# Mutating a minibinder against a Nonomuraea YbaB/EbfC protein

The target is a YbaB/EbfC family nucleoid-associated protein from Nonomuraea.

Target sequence: MAERERRTGDPELDRLMTEFQANSQEFAGVMAEIGDVVGQAAGADDKIRVRVSASGQLLGLRIDPRAMRLGSQELAETIVELSRRATEDAARRTMELTRPYLETDSR

Starting binder, a 67-residue minibinder: MSSSSSSIAEEVLRILIIMLEQLARQMEEVEREITGSDLDEEVKEELKSELEKKYPLPVSLFESIIQ

This is the structural model for those sequences.
Amino acid sequence: MAERERRTGDPELDRLMTEFQANSQEFAGVMAEIGDVVGQAAGADDKIRVRVSASGQLLGLRIDPRAMRLGSQELAETIVELSRRATEDAARRTMELTRPYLETDSR
Amino acid sequence: MSSSSSSIAEEVLRILIIMLEQLARQMEEVEREITGSDLDEEVKEELKSELEKKYPLPVSLFESIIQ
Repeated sequence: MAERERRTGDPELDRLMTEFQANSQEFAGVMAEIGDVVGQAAGADDKIRVRVSASGQLLGLRIDPRAMRLGSQELAETIVELSRRATEDAARRTMELTRPYLETDSR
Repeated sequence: MSSSSSSIAEEVLRILIIMLEQLARQMEEVEREITGSDLDEEVKEELKSELEKKYPLPVSLFESIIQ
């Protein structure tokens, strides 16, 4: 990274301020990537697919017409289970975005 | 097999909170260095103000923790 022209006349202070700004920007970047996470799960022989956000909000649901033959009760149970699994998938993806930062600053 | 969806979400929240606490400690360290420097008082105030503006306080993180 190219060095900035911001100087205070105190090299240690300049270094500390630069490090803080870089770390703040990196955290903001992680939050933005989390906002883009999509978790997915599929079931019923790939005939039903669920997509959710990092917070578990339903983003998409695809049901192949052939899956409608399950009947309403089994279809509903399947969708609920897939939503749970998609939420786990989103959580795993979000964890991968944050894990390196725990190792960087552990005391 | 429910190895850990809510556990993973809690772990992510903990990591984010740890990162914010580390940033807060880092900001406090820089503020102490500013205070102890021989810089003009106007410059000290400007630098502290700039630091505090760069501390991330995401409203959406608070909403996630509360919800």

All structures and outcomes here were computed, and no affinity was measured.

1. E11W+E29R+I34G, placed in the starting binder, appeared highly unfavorable to predicted binding. In helix 1, binder E11 had rested against target M95, E29 had grazed target L16, and I34 had met target L13. The mutant could not be placed reliably, so its contacts were unknown. Glycine removes a hydrophobic side chain and weakens helices, making I34G a plausible cause, though it was not tested alone.

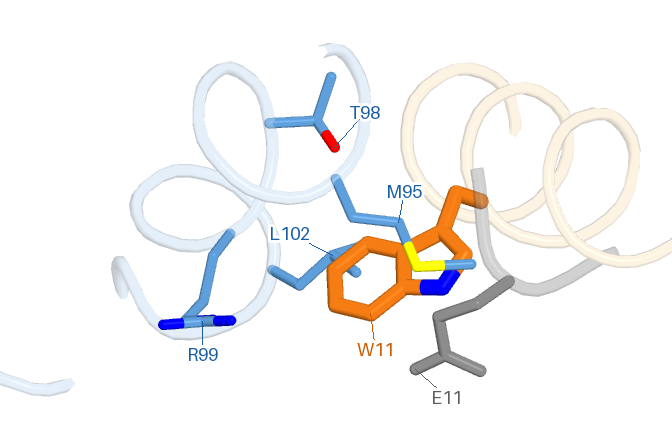
E11W beside target M95, T98, R99 and L102, with the old side chain in gray, the new one in orange and target residues in blue. Here and below, any dashes link polar atoms that lie close in one sampled model; some don't hold up in repeat predictions, and the text doesn't count them.

2. The model suggested that L47K+L51F hindered recognition of the target. In helix 2, binder L47 had lain against target T8 and M17, whereas lysine found no stable partner. Binder F51 kept the leucine's contact with target F20 and added M17, but binder K54 lost its hydrogen bond to the backbone of target S24. Putting a charge beside a methionine may have cost more than the larger ring recovered.

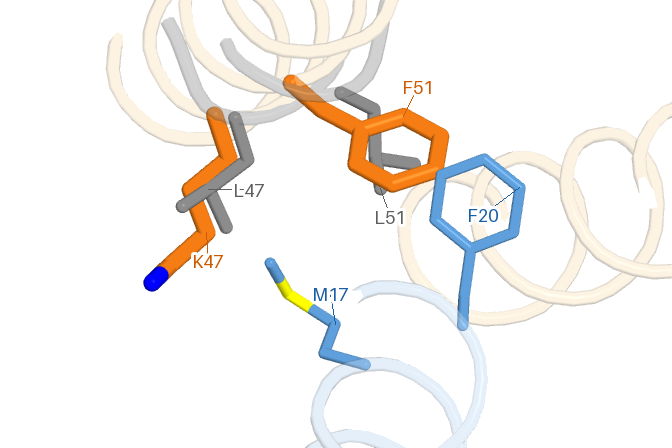
L47K+L51F near target M17 and F20, with the old binder superposed on the new pose.

3. I15N+Q26A underperformed the parent sequence in the prediction. Binder N15 still reached target T98 and L102 and formed a hydrogen bond to T98, but a polar amide is a poor partner for leucine. Alanine at binder position 26 gave up the glutamine's hydrogen bond to target N23 and most of its contact with target F20. Binder L16 also parted from target M31 and I34, so the new hydrogen bond apparently did not offset the losses.

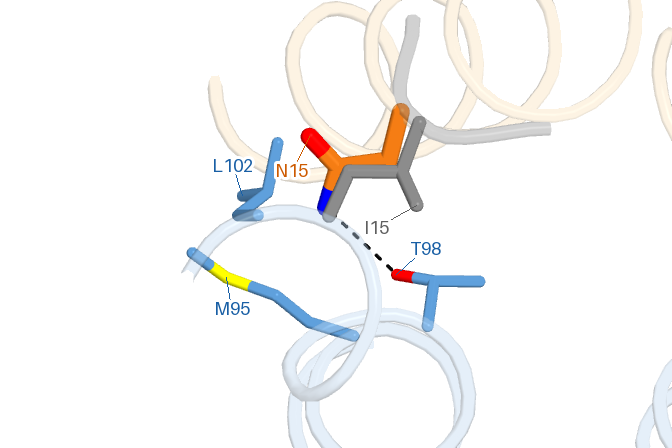
I15N with target M95, T98 and L102.

4. Given V12I+E33P+S60D, the model expected diminished binding. Binder I12 met target A91 and T94, where valine had met T94 and M95, and binder I8 and E11 lost target M95 too. Binder P33 traded target L16 for L13, while D60 lost the serine's faint touch on target M31. Proline this late in helix 1 would disrupt backbone hydrogen bonding, which may have compounded the retreat from the methionine.

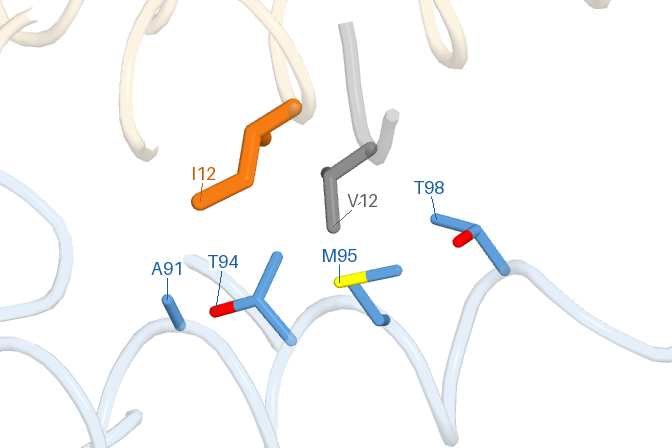
V12I with target A91, T94, M95 and T98.

5. The predicted affinity of I15M+P58L came out ahead of the parent sequence. Binder M15 retained the isoleucine's contacts with target T98 and L102 and extended to Y101. In helix 2, binder P58 had made no lasting contact, but leucine settled against target S24 and F27. The pose shifted, bringing binder V12 to target T98. Both mutations plausibly buried more hydrophobic surface, though their shares could not be separated, and this mutant became the parent sequence.

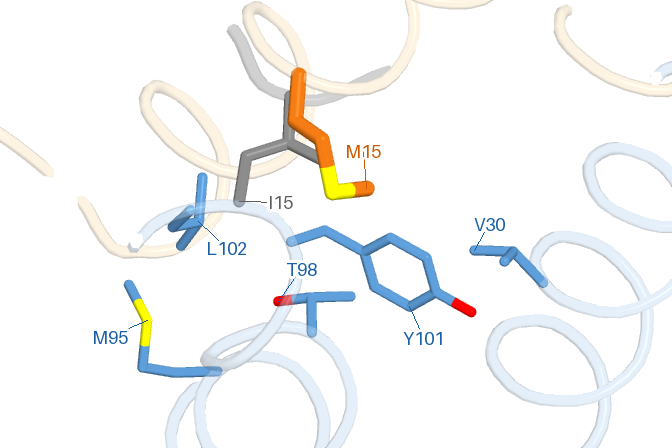
I15M among target V30, M95, T98, Y101 and L102.

6. I8P+I18E seemed inconsequential for predicted binding. Neither binder isoleucine had been steadily engaged in the parent sequence. P8, at the start of helix 1 where proline is easily accommodated, picked up target M95, while E18 sat near the like charge of target D105. A small gain and a small repulsion may have cancelled, and neither mutation was kept.

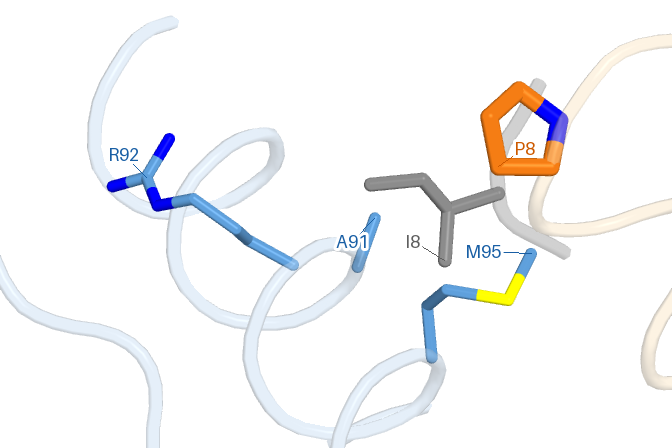
I8P beside target A91, R92 and M95.

7. According to the model, A9P+M19L+L23R enhanced recognition of the target. Binder A9 had lacked a regular partner, whereas proline nestled against target A91, T94 and M95. Binder L19 preserved the methionine's contact with target F27. Binder R23 stayed with the polar target residues N23 and S24 but relinquished F20 and F27, and binder Q26 regained target F20. The proline offered the most visible gain, although it was not isolated. All three mutations were carried forward.

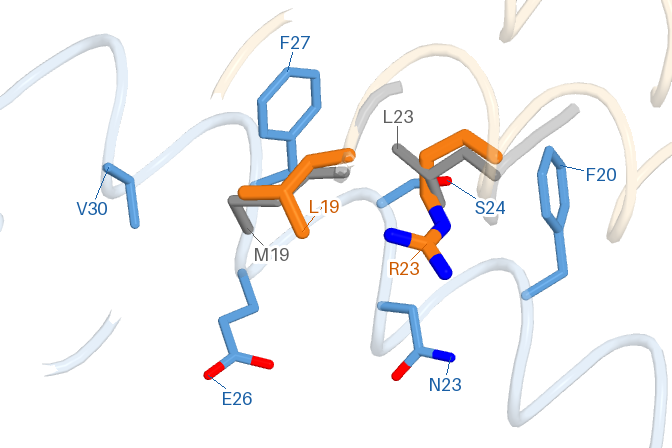
L23R and M19L facing target F20, N23, S24, E26, F27 and V30.

8. Against this new parent sequence, E11Y+L20F+S37F fell far short in the prediction and yielded no trustworthy complex. Binder E11 had only brushed target M95 and L102, and S37, in the loop, had brushed target D10. Binder L20 had sat directly against target F27, where a rigid ring might crowd the fit. This was also the second aromatic at binder position 11 to accompany a large decline, each time with other mutations.

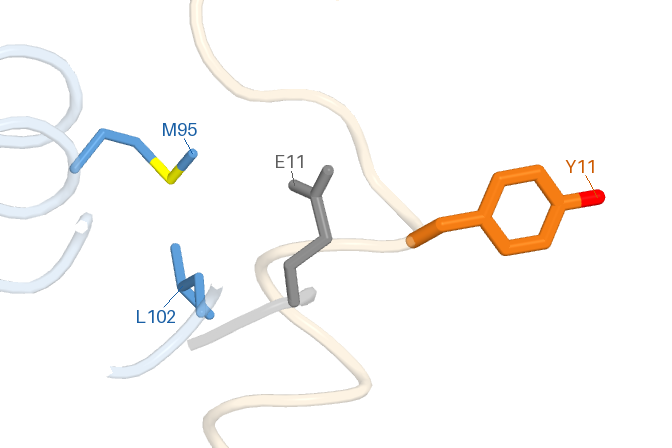
E11Y near target M95 and L102, with the mutant overlaid on the earlier pose.

9. With M27D+I34F+L58I, expected binding was greatly diminished, and the mutant's position on the target was unresolved. Each mutation altered a hydrophobic contact: binder M27 with target F20, I34 with target L13, and L58 with target S24 and F27. Aspartate against a phenylalanine would be costly to desolvate, making it a likely contributor, but the size and branching changes could also have mattered.

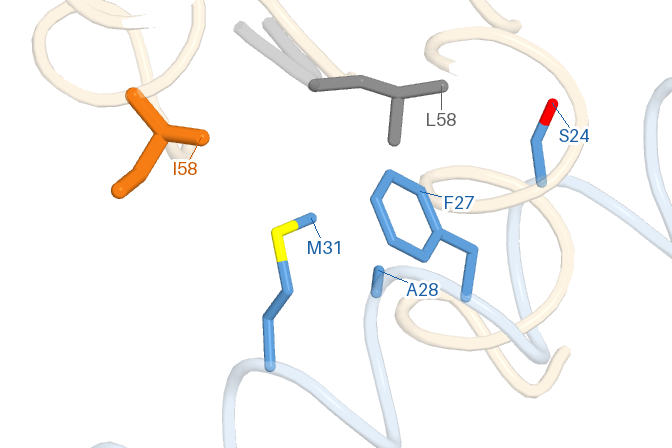
L58I near target S24, F27, A28 and M31, with the mutant overlaid on the earlier pose.

10. The computed affinity of E46D+L58I+I65Y came out far behind the parent sequence. Binder position 46 had no persistent contact before or after, I58 still met target S24 and F27, and Y65 still met target M31 and I34. Binder P9 lost target T94 and R23 lost target S24, but other contacts appeared, so the contacts hardly explained a decline this large. Beta-branching at 58 or extra bulk at 65 might have spoiled the fit.

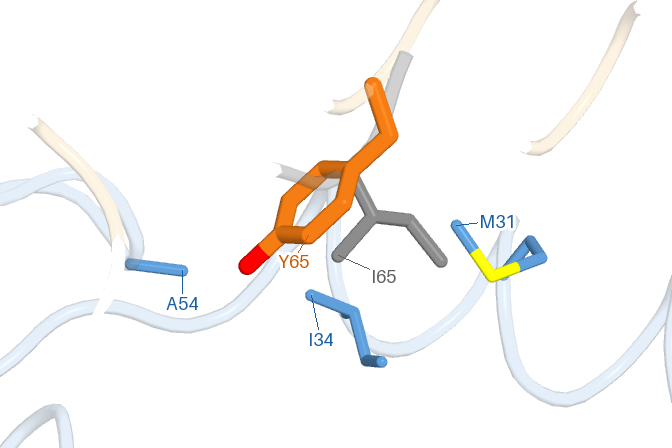
I65Y with target M31, I34 and A54.

11. V12A+E33M+L39V appeared strongly unfavorable to modelled binding. Binder A12 only skimmed target T94, M95 and T98, which valine had contacted fully. Binder M33 removed a negative charge near target D10 and kept target L16, but lost target L13. In the loop, binder V39 held target T8 and added L13. Contact thinned on helix 1, yet no single mutation could be blamed, and relieving the repulsion did not rescue the mutant.

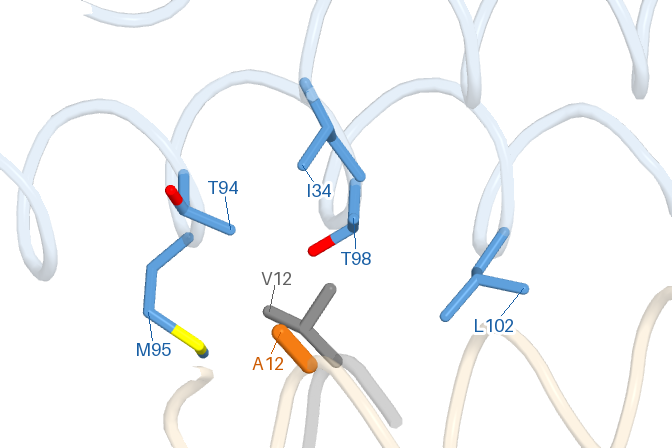
V12A with target I34, T94, M95, T98 and L102.

12. The model indicated that M15K+M27W hindered recognition. Binder M15 had spanned target T98, Y101 and L102, while lysine retained only L102. Binder W27 stayed against target F20 without adding a partner. Taken with the asparagine mutant, this suggested that binder position 15 was better served by a nonpolar side chain.

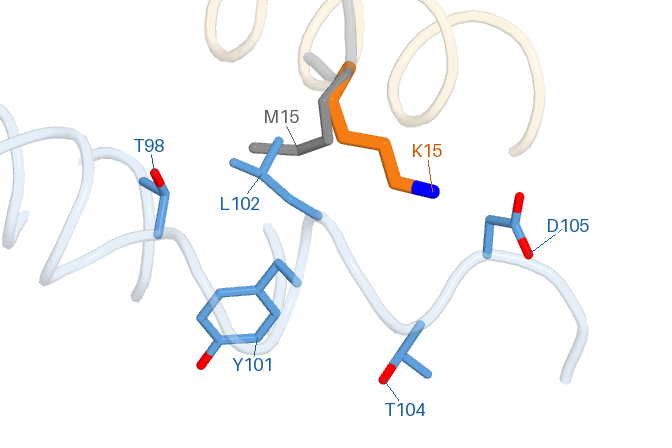
M15K with target T98, Y101, L102, T104 and D105.

13. V12R+L19K+L61S roughly matched the parent sequence in the prediction. Binder R12 kept only target M95 of the valine's partners and approached the like charge of target R99, while S61 held target M31 but lost A28. However, binder K19 reached beyond target F27 to Y101 and L102, presumably using its aliphatic stem, and binder L16 gained target M31, Y101 and L102. These changes may have balanced, and the parent sequence was retained.

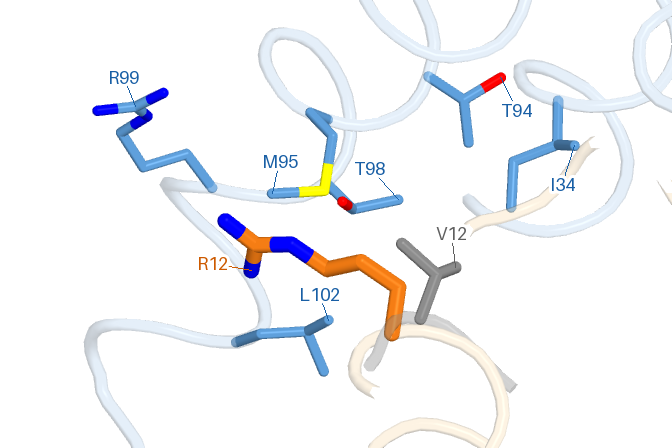
V12R among target I34, T94, M95, T98, R99 and L102.

14. For I8P+L58N+Q67N, the model expected much weaker binding. Binder N58 lost the leucine's hold on target S24 and F27, and the shorter N67 lost the terminal glutamine's hydrogen bond to the backbone of target Q57. The pose moved: binder position 8 went from target A54 to T87 and E88, and P9 left target A91, T94 and M95 for T87. Since I8P had been tolerated earlier, the polar residue facing target F27 was the stronger suspect.

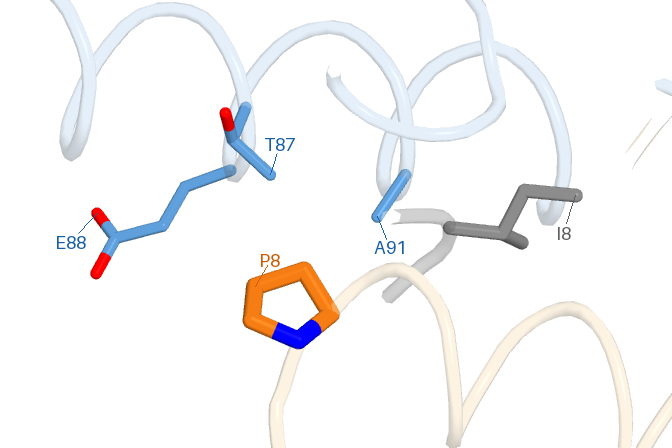
I8P near target T87, E88 and A91, with the old binder superposed on the new pose.

15. In predicted affinity, I8Q+E33S+F62Y came out far behind. Binder Q8 left target A54 and merely grazed E88, A91 and M95, and Y62 lost the phenylalanine's weak touch on target M31. Binder S33 scarcely reached target L13 and L16, both of which glutamate had covered. The pose shifted, again displacing binder P9. Glutamate's shape may have mattered more than its charge, although every replacement at position 33 came with other mutations.

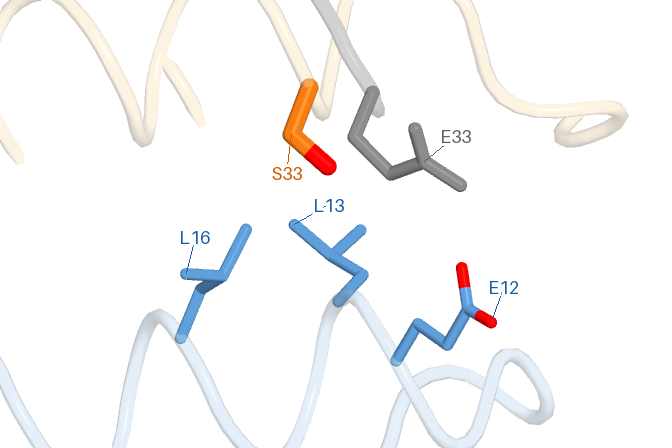
E33S facing target E12, L13 and L16.

16. L16Y+L47I seemed highly unfavorable to computed binding. Binder L16 had rested on target I34, whereas tyrosine lay against target F27 and M31. Binder I47 made firmer contact with target M17 than leucine had. Nearby on helix 1, binder P9 lost target A91, T94 and M95, while I8 took over the first two. The bulky ring may have forced that helix into a poorer seating.

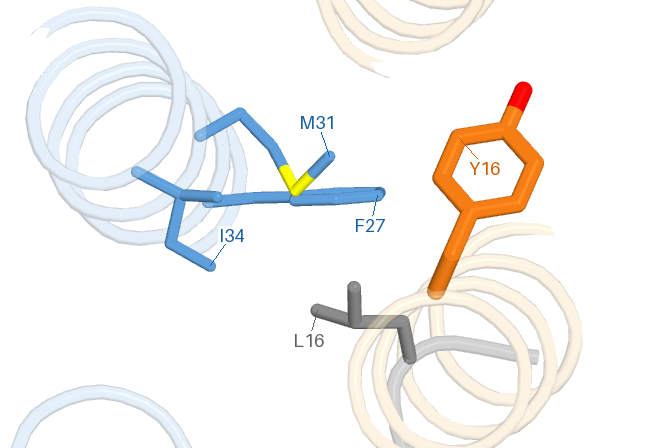
L16Y with target F27, M31 and I34.

17. The model suggested that V12A+I18E+I65V enhanced recognition. The pose shifted, and binder A12 sat against target A91 and M95, where valine had met T94, M95 and T98. Binder E18 reached target L102, which isoleucine had not, and V65 kept target M31 and I34 with less bulk. Binder M15 gained target M95 and R99 but lost Y101, and P9 left target T94 and M95. V12A had earlier accompanied a large decline and I18E a neutral result, so the benefit probably depended on the combination, perhaps because smaller side chains let the helices reseat. This mutant became the parent sequence.

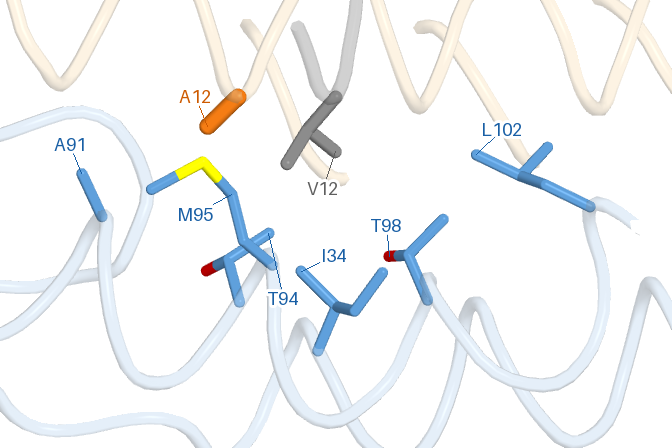
V12A among target I34, A91, T94, M95, T98 and L102.

18. I8P+E21D+Y55F performed about as well as the parent sequence in the prediction. Binder P8 contacted target E88 just as isoleucine had, and binder positions 21 and 55 had no consistent target partner before or after. Binder A12 exchanged target M95 for T94, and Q67 gained a hydrogen bond to the backbone of target S55. These peripheral mutations apparently changed little and were not kept.

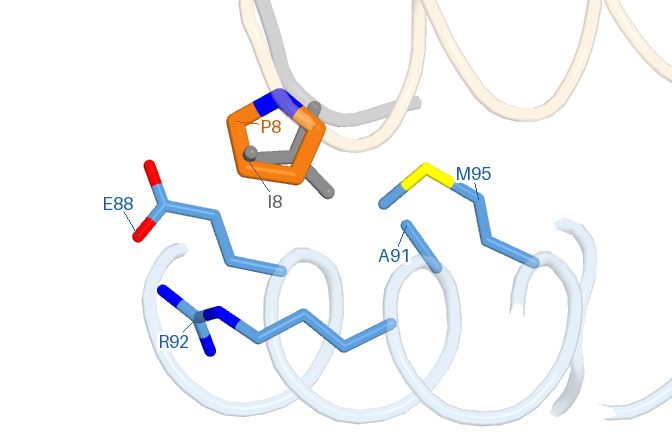
I8P with target E88, A91, R92 and M95.

The best design was mutant 17, which carried A9P+V12A+I15M+I18E+M19L+L23R+P58L+I65V. It was predicted to bind far better than the starting binder, with a confidently modelled interface.

Final sequence: MSSSSSSIPEEALRMLIELLEQRARQMEEVEREITGSDLDEEVKEELKSELEKKYPLLVSLFESVIQ

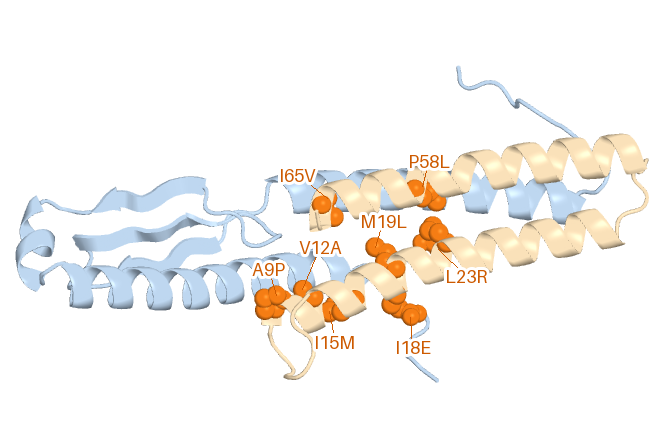
The final complex, with the target in pale blue, the binder in pale orange and side chains that differ from the start as orange spheres.

The predictions favored a binder that covered the target's hydrophobic helical surfaces with mostly aliphatic side chains, though no mutation was tested alone. On helix 1, they favored a flexible, nonpolar M15 across target M95, T98, R99 and L102, and L16 against target I34, T94 and T98. Compact P9 and A12 suited the stretch from target T87 to M95, although position 12 depended on context. Binder L19, L20 and L58 surrounded target F27, while M27 and L51 covered target F20. Binder I34 met target L13, and L61 and a modest-sized V65 covered target M31.

Polar residues fitted where they were long or had polar partners: binder R23 and Q26 at target N23, the latter with a hydrogen bond, E18 at target L102, and E33 across target L13 and L16. Binder positions 21 and 55 tolerated conservative changes, and position 8 accepted proline.

The predictions argued against aromatics at binder positions 11, 16, 20, 34 and 65, and against the polar or charged replacements tried at 15, 27, 47 and 58. They also disfavored isoleucine in place of L58, and helix breakers at 33 or 34.